# Designing a nanobody against a MoaD/ThiS family protein

The target is a MoaD/ThiS family protein: MTVEVRVTANIQKLVGGKHSVQGEGSTVRELLDDLDSRYHGFKDLLVTDGQLHRFVNIYLNDEDIRFLDRLDTPLKSGDTLSILPALAGGQRWVGSRW

The starting nanobody, numbered sequentially along its chain, is: EVQLLESGGGLVQPGGSLRLSCAASGFTSIVSIESWVRQAPGKGPEWVSAIVWIWGIIDYADSVKGRFTISRDNSKNTLYLQMNSLRAEDTAVYYCAKEDFYGGRSTLYRGQGTLVTVSS

The predicted pose of the binder on its target:
Amino acid sequence: MTVEVRVTANIQKLVGGKHSVQGEGSTVRELLDDLDSRYHGFKDLLVTDGQLHRFVNIYLNDEDIRFLDRLDTPLKSGDTLSILPALAGGQRWVGSRW
Amino acid sequence: EVQLLESGGGLVQPGGSLRLSCAASGFTSIVSIESWVRQAPGKGPEWVSAIVWIWGIIDYADSVKGRFTISRDNSKNTLYLQMNSLRAEDTAVYYCAKEDFYGGRSTLYRGQGTLVTVSS
Repeated sequence: MTVEVRVTANIQKLVGGKHSVQGEGSTVRELLDDLDSRYHGFKDLLVTDGQLHRFVNIYLNDEDIRFLDRLDTPLKSGDTLSILPALAGGQRWVGSRW
Repeated sequence: EVQLLESGGGLVQPGGSLRLSCAASGFTSIVSIESWVRQAPGKGPEWVSAIVWIWGIIDYADSVKGRFTISRDNSKNTLYLQMNSLRAEDTAVYYCAKEDFYGGRSTLYRGQGTLVTVSS
């Protein structure tokens, strides 16, 4: 399945200035693996310990994948994925990591 | 191993300014969250500010917005906190923290802290 992956200006810098890229996979995880194979270090920007970073949001057709099956969310041809930065600091982080 | 060394703390009058520094040594990842956390005597730790420089993310606790500015000097691998319009309630030990994301893992490093006292 070929999926359009839309990226914000920050991520655009890391993928050569493109506003979107095409990726292939049957799940979000496989799609990110495909993109990582073509853009070295792509997964390190987004994923740690098999989990999406708290400072990154991924939307599948405008729905946050955290409310779906996260990285195991299935994909269909013609789907659109949007990768956006999120503000992932604050007092909650102190309680869980400090 | 990453080591973080804070400096710049001291005694200052209310309304004064200080700049804290946090020099990082050793290997550091470019995907990193760098933070300032403070702990006042007898209180729990309080998040102050964070920067994720590769993503251009900067955020502040409401209690310090407009008064404190986080920044970094990439050539010196040093994180800064410019503290202006200081108040007595800003008195605390200030820690820098660095959460590095590398090789699919994260590691949290934290400094030993620098004391800021705001008093007449």

Every structure and every effect on binding described here is a computed prediction, not a measurement.

## Mutant 1

The binder changes V to K at position 31, A to Y at position 97 and G to K at position 103. V31 in CDR1 rests against target L45 and F55; in CDR3, A97 meets target W98 and G103 grazes target D44. Are these mutations expected to increase affinity?

No, a large decrease is expected, and the starting design remains the incumbent, the best so far. The mutant cannot be placed reliably. Charge or bulk at hydrophobic contacts may be responsible, but no single mutation can be blamed.

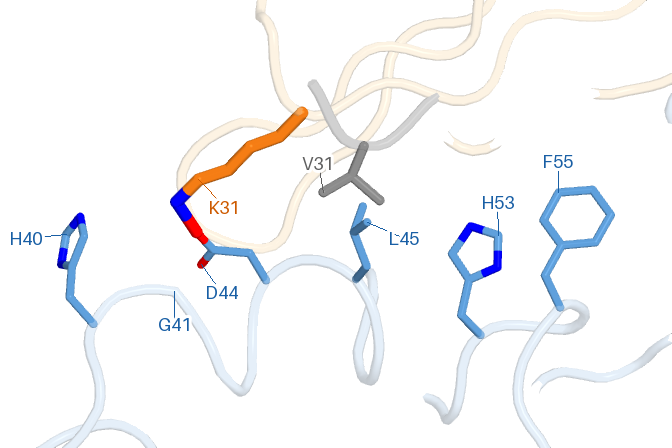
V (gray) to K (orange) at position 31, with target residues including D44, L45 and F55 in blue. In every panel, a dashed line is a polar contact in that particular model; a bond that most other predictions lack is treated as absent in the text.

## Mutant 2

The mutations are I to F at position 57 in CDR2, and E to Y at position 99 and G to K at position 103 in CDR3. I57 contacts target P85, E99 forms salt bridges with target R54 and R97 and a hydrogen bond to W93, and G103 skims target D44. Which binds more tightly, mutant or incumbent?

The incumbent is predicted to, by far. With no trustworthy bound structure, the mutations' individual effects remain unclear.

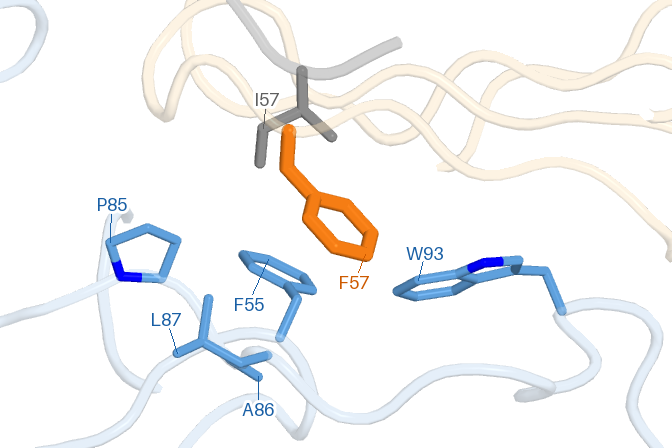
I to F at position 57, with target F55, P85 and W93.

## Mutant 3

CDR3 changes R to H at position 105, where arginine only brushes target T48. Would you estimate that this strengthens, weakens or preserves binding?

It preserves binding, by the computed estimate, and the incumbent stays. Histidine lightly touches target T48 and D49, suggesting that neither side chain contributes much.

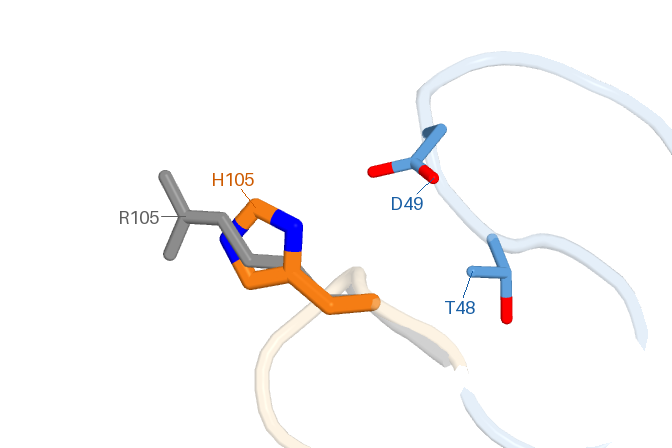
R to H at position 105, with target T48 and D49.

## Mutant 4

This mutant combines S to Y at position 35, I to S at position 54 and E to Y at position 99. S35 in CDR1 lies against target W93, I54 in CDR2 has no steady partner, and E99 engages target R54, R97 and W93. Does the combination hurt binding?

Yes, it hurts predicted binding and is dropped. Two tyrosines might crowd target W93, though the modelled complex is too uncertain to show it.

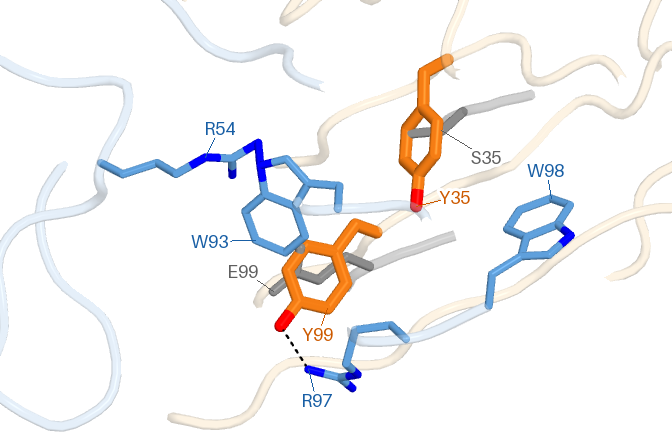
E to Y at position 99 and S to Y at position 35, with target R54, W93, R97 and W98.

## Mutant 5

The sole mutation is E to P at position 99, replacing the glutamate paired with target R54 and R97. Is it expected to raise affinity?

No, a large drop is expected, so glutamate stays. No dependable binding arrangement emerges. Besides removing the polar side chain, proline restricts the backbone and may distort the base of CDR3.

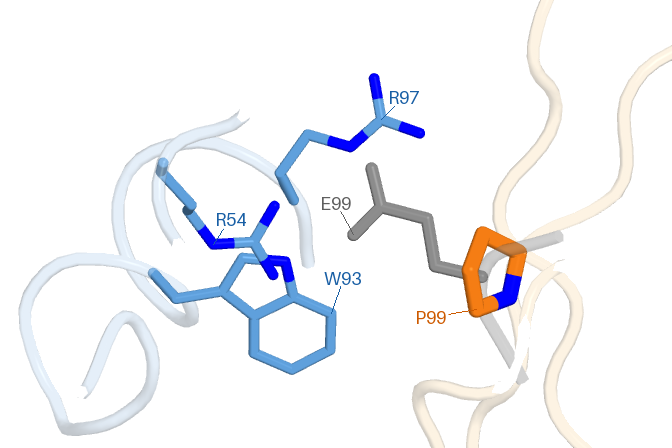
E to P at position 99, overlaid on the incumbent's pose, with target R54, W93 and R97.

## Mutant 6

The binder takes W to Y at position 55, F to Q at position 101 and G to H at position 103. W55 in CDR2 nestles among target N10, I11, L46, F55 and V56. In CDR3, F101 meets target T48, H53 and F55, while G103 grazes target D44. Does mutant or incumbent bind more tightly?

The incumbent does, in the prediction. The mutant's placement is uncertain. Tyrosine may fill tryptophan's hydrophobic site less completely, although the other mutations could also matter.

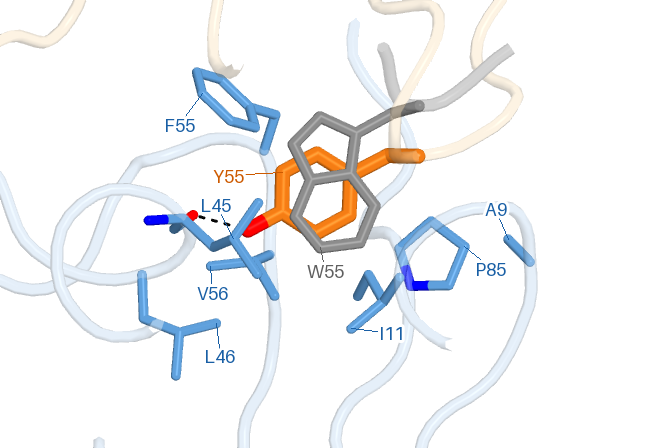
W to Y at position 55, with target I11, L46, F55 and V56.

## Mutant 7

CDR3 changes S to F at position 106, where serine lightly touches target T48 and R97. Is your best estimate stronger, weaker or preserved binding?

Weaker, by the computed estimate, so serine stays. The new contacts cannot be read with confidence, but a bulky ring may not fit here.

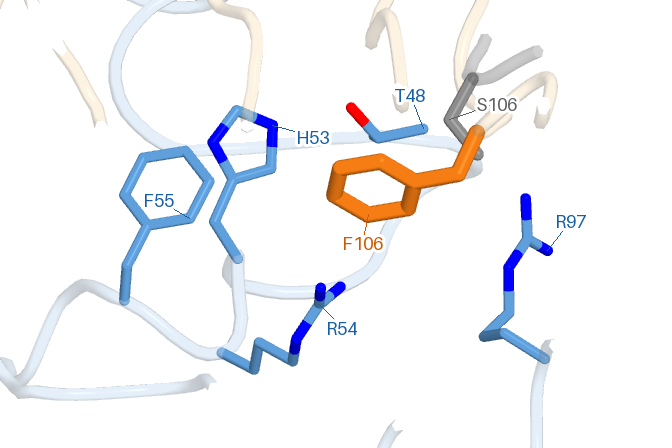
S to F at position 106, overlaid on the incumbent's pose, with target T48, H53, R54 and R97.

## Mutant 8

The same serine, beside target T48 and R97, now changes from S to G at position 106. Does this hurt binding?

No, predicted binding is essentially unchanged, and the incumbent stays. Glycine keeps both faint contacts, and binder I54 gains a backbone hydrogen bond to target N10. At this stage, small size seems to matter more than serine's hydroxyl.

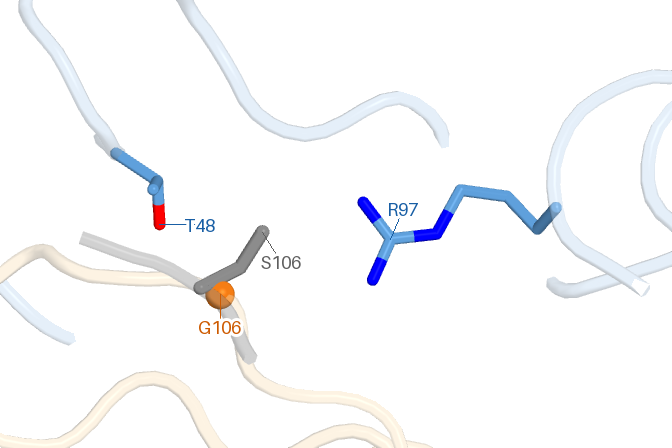
S to G at position 106, with target T48 and R97.

## Mutant 9

The mutation is G to D at position 104, where the CDR3 backbone hydrogen-bonds to the backbone of target D49. Should we expect higher affinity?

No, a decrease is expected, and glycine is kept. The complex is poorly defined. A side chain may be awkward in this closely approaching loop, especially an acidic one near target D44 and D49.

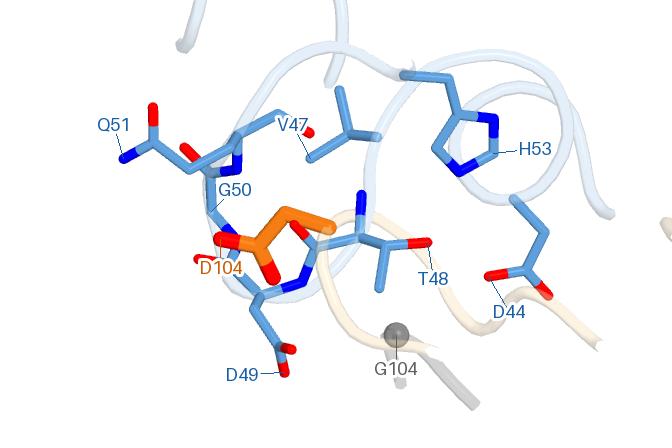
G to D at position 104, overlaid on the incumbent's pose, with target D44, T48 and D49.

## Mutant 10

CDR2 changes I to W at position 58, where isoleucine makes no consistent target contact. Which holds the target more tightly, mutant or incumbent?

The mutant is predicted to, and it becomes the incumbent. Tryptophan only grazes target L87, but binder I33 gains contact with target R54, and binder I54 gains a backbone hydrogen bond to target N10. The benefit may be indirect, arising from how CDR2 sits.

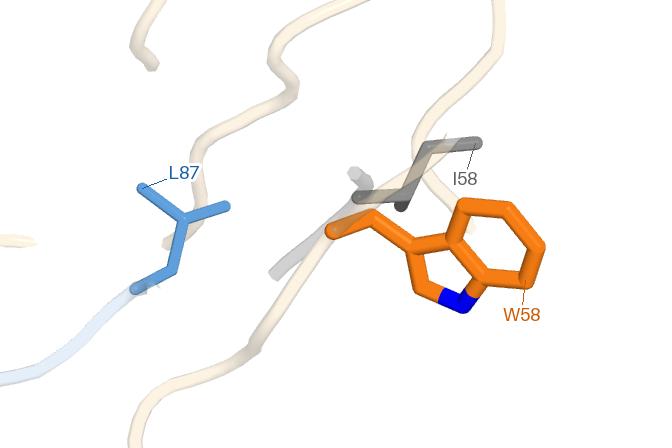
I to W at position 58, with target L87.

## Mutant 11

The mutations are I to V at position 33, F to T at position 101 and L to D at position 108. I33 in CDR1 contacts target R54 and L87. In CDR3, F101 meets target T48, H53 and F55, and L108 leans on target W93 and R97. Do you estimate that binding strengthens, weakens or holds?

It strengthens greatly, by the computed estimate, and all three mutations carry forward. V33 lies against target F55 and W93, T101 contacts target D44 and H53 and hydrogen-bonds to T48, and D108 forms a salt bridge with target R97.

The binder also shifts. Its A50 and V52 reach target W93 and its W55 reaches target I83, while framework P45 and W47 lose backbone hydrogen bonds to target Q91. Better polar pairing and reseated hydrophobic contacts plausibly share the credit.

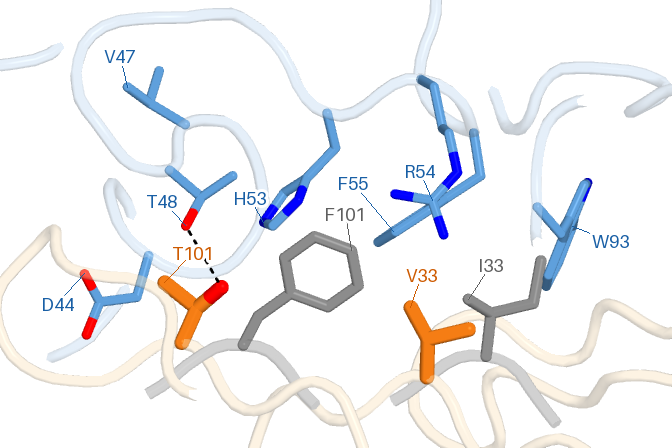
F to T at position 101 and I to V at position 33, with target T48, H53, F55 and W93.

## Mutant 12

CDR1 changes I to Q at position 30, where isoleucine just reaches target G41. Does this harm binding?

Yes, predicted binding suffers badly, so isoleucine stays. Glutamine brushes target L45. Some earlier contacts return, but binder A50 and V52 lose target W93, and binder W55 loses target F55. This peripheral residue may help maintain the incumbent's new seating.

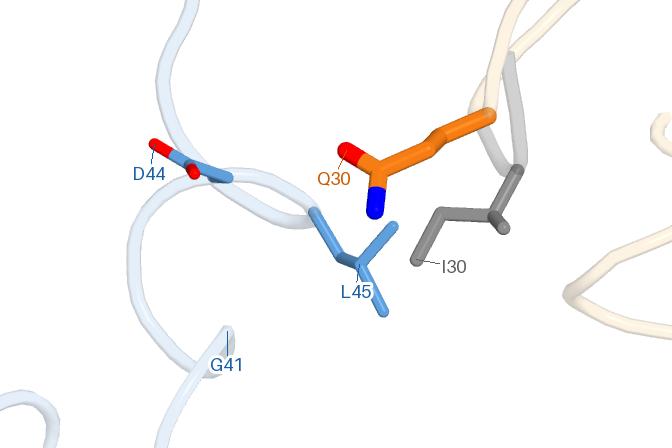
I to Q at position 30, with target G41, D44 and L45.

## Mutant 13

The mutation is D to I at position 100, a CDR3 site without a steady target partner. Is an increase in affinity expected?

No, essentially no change is expected, and the incumbent stays. Isoleucine also finds no lasting contact, which probably explains why such different side chains fare alike.

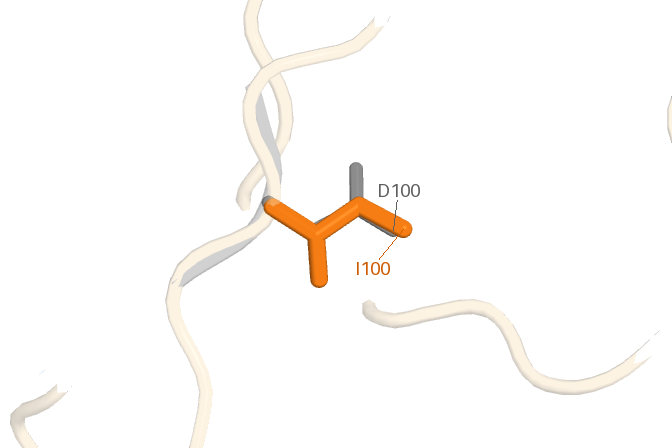
D to I at position 100, with no target residue close enough to draw.

## Mutant 14

CDR3 changes E to R at position 99, where glutamate now forms a salt bridge with target R54 alone. Which is the tighter binder, mutant or incumbent?

The mutant, according to the prediction, and it takes over. Arginine merely skims target V94 and G95. Elsewhere, binder D59 gains contact with target G90 and binder S106 hydrogen-bonds to target D49, while binder D108 loosens from target R97. Arginine's own contacts do not explain the gain, which may come from adjustments in the loops.

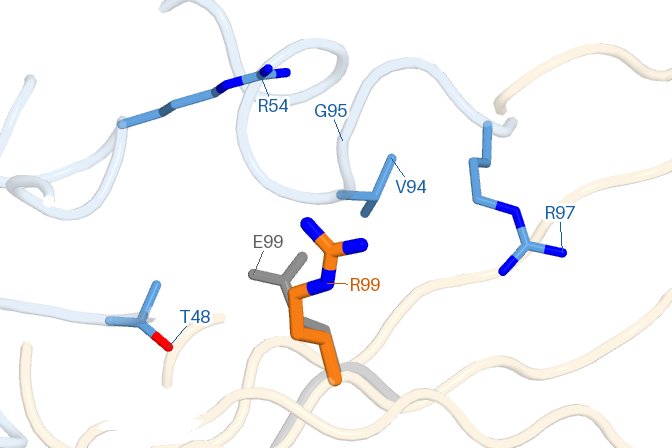
E to R at position 99, with target R54, V94, G95 and R97.

## Mutant 15

CDR3 takes R to F at position 99, G to D at position 103 and S to R at position 106. R99 grazes target V94 and G95, G103 makes a backbone hydrogen bond to target D44, and S106 hydrogen-bonds to target T48 and D49. Would you guess stronger, weaker or preserved binding?

Much weaker, by the computed estimate, so none is kept. No reliable complex is predicted. An acid beside target D44 and bulk at position 106 could both disrupt the loop's hydrogen bonds.

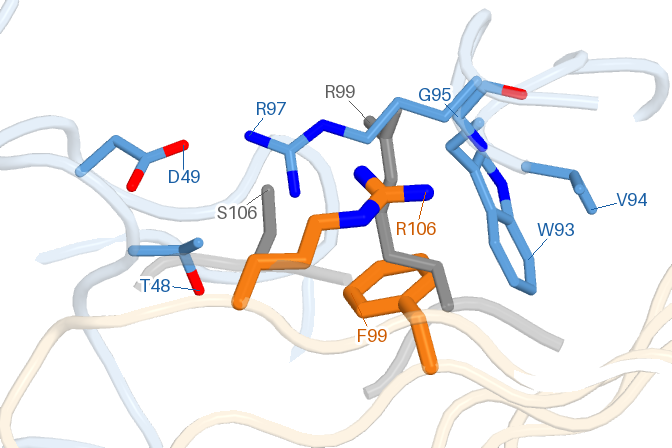
S to R at position 106 and R to F at position 99, with target T48, D49, V94 and R97.

## Mutant 16

This mutant carries D to E at position 59, G to Q at position 104 and D to T at position 108. D59 in CDR2 hydrogen-bonds to the backbone of target G89 and G90, G104 makes backbone hydrogen bonds with target D44 and D49, and D108 brushes target R97. Do these mutations hurt binding?

Yes, they hurt modelled binding, and the incumbent stays. E59 and Q104 retain those hydrogen bonds, and Q104 adds contacts with target K43, D44 and V47. However, T108 has no steady partner, binder P45 loses target W98, and binder S106 trades a hydrogen bond to target D49 for one to T48. These losses may outweigh the added contacts.

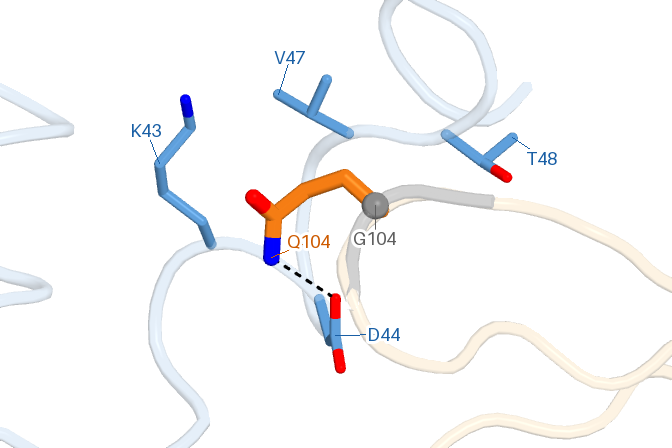
G to Q at position 104, with target K43, D44, V47 and T48.

## Mutant 17

The mutation T to F at position 101 restores the starting residue. Threonine contacts target D44, T48 and H53, hydrogen-bonding to T48. Is the reversal expected to increase affinity?

No, a decrease is expected, so threonine stays. Phenylalanine meets target T48, H53 and F55 but lacks the hydroxyl. Binder I57 loses target F55, and binder S106 loses its backbone hydrogen bonds to target T48 and D49. This isolates a benefit of threonine, probably in letting CDR3 settle against the target.

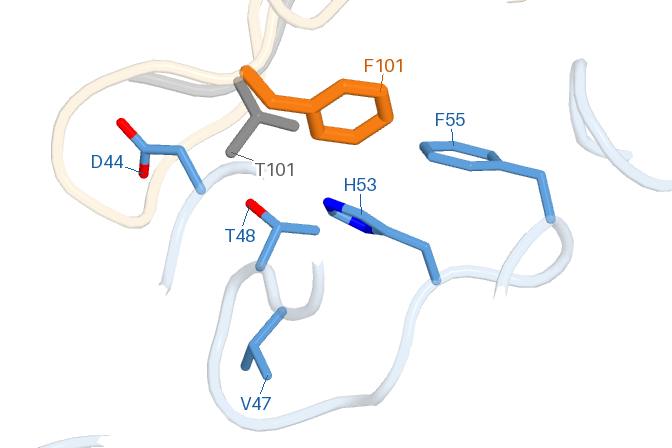
T to F at position 101, with target D44, T48, H53 and F55.

## Mutant 18

The binder changes V to Y at position 31, W to S at position 55 and R to G at position 99. V31 touches target D44, L45 and F55; W55 sits among target I11, L45, L46, F55, V56, I83 and P85; R99 skims target V94 and G95. Which binds more tightly, mutant or incumbent?

The incumbent, by a wide predicted margin. The mutant has no convincing placement. Emptying tryptophan's hydrophobic site is a likely cause, though it is not tested alone.

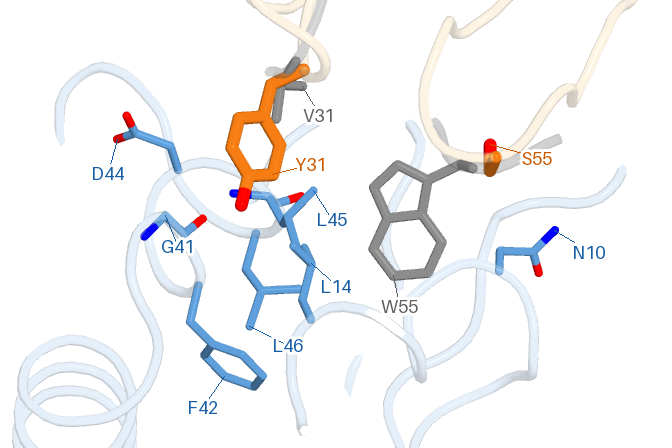
W to S at position 55 and V to Y at position 31, overlaid on the incumbent's pose, with target N10, D44, L45 and L46.

## What this target wants

The best design is mutant 14, predicted to bind far better than the start. It carries I to V at position 33, I to W at position 58, E to R at position 99, F to T at position 101 and L to D at position 108.

Its sequence is: EVQLLESGGGLVQPGGSLRLSCAASGFTSIVSVESWVRQAPGKGPEWVSAIVWIWGIWDYADSVKGRFTISRDNSKNTLYLQMNSLRAEDTAVYYCAKRDTYGGRSTDYRGQGTLVTVSS

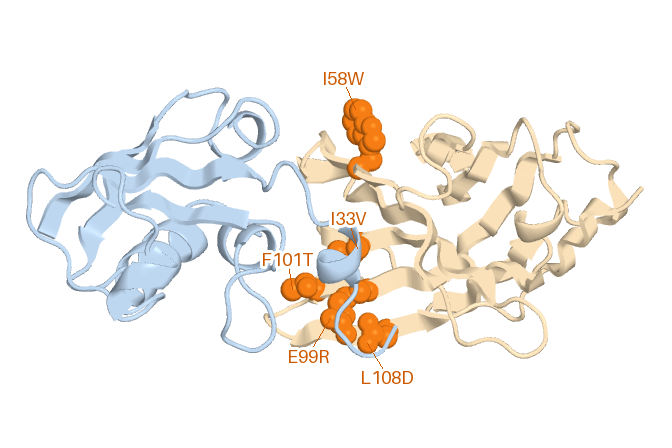
The final complex, with the target pale blue, the binder pale orange and side chains differing from the start as orange spheres.

The predictions favor a hydrophobic center in this confidently modelled interface. Binder W55 supplies a large aromatic ring to the site around target I11, L46 and V56. Aliphatic binder residues V31, V33, A50, V52 and I57 together cover target F55 and W93. Framework W47 meets target G90, Q91 and V94, while binder V37, P45, A97 and R110 surround target W98.

Around that center, they favor compact residues that form hydrogen bonds: binder T101, G103, G104 and S106 along target D44, T48 and D49, and binder D59 against the backbone of target G89 and G90. They also prefer I30, W58 and R99 in the binder despite scant direct contact, whereas positions 100 and 105 tolerate the substitutions tried.

The predictions argue against glutamine at binder position 30, proline at 99, phenylalanine at 101 or 106, and aspartate at 104. Replacing binder V31, W55 or G103 also looks risky, though that evidence comes only from combined mutations.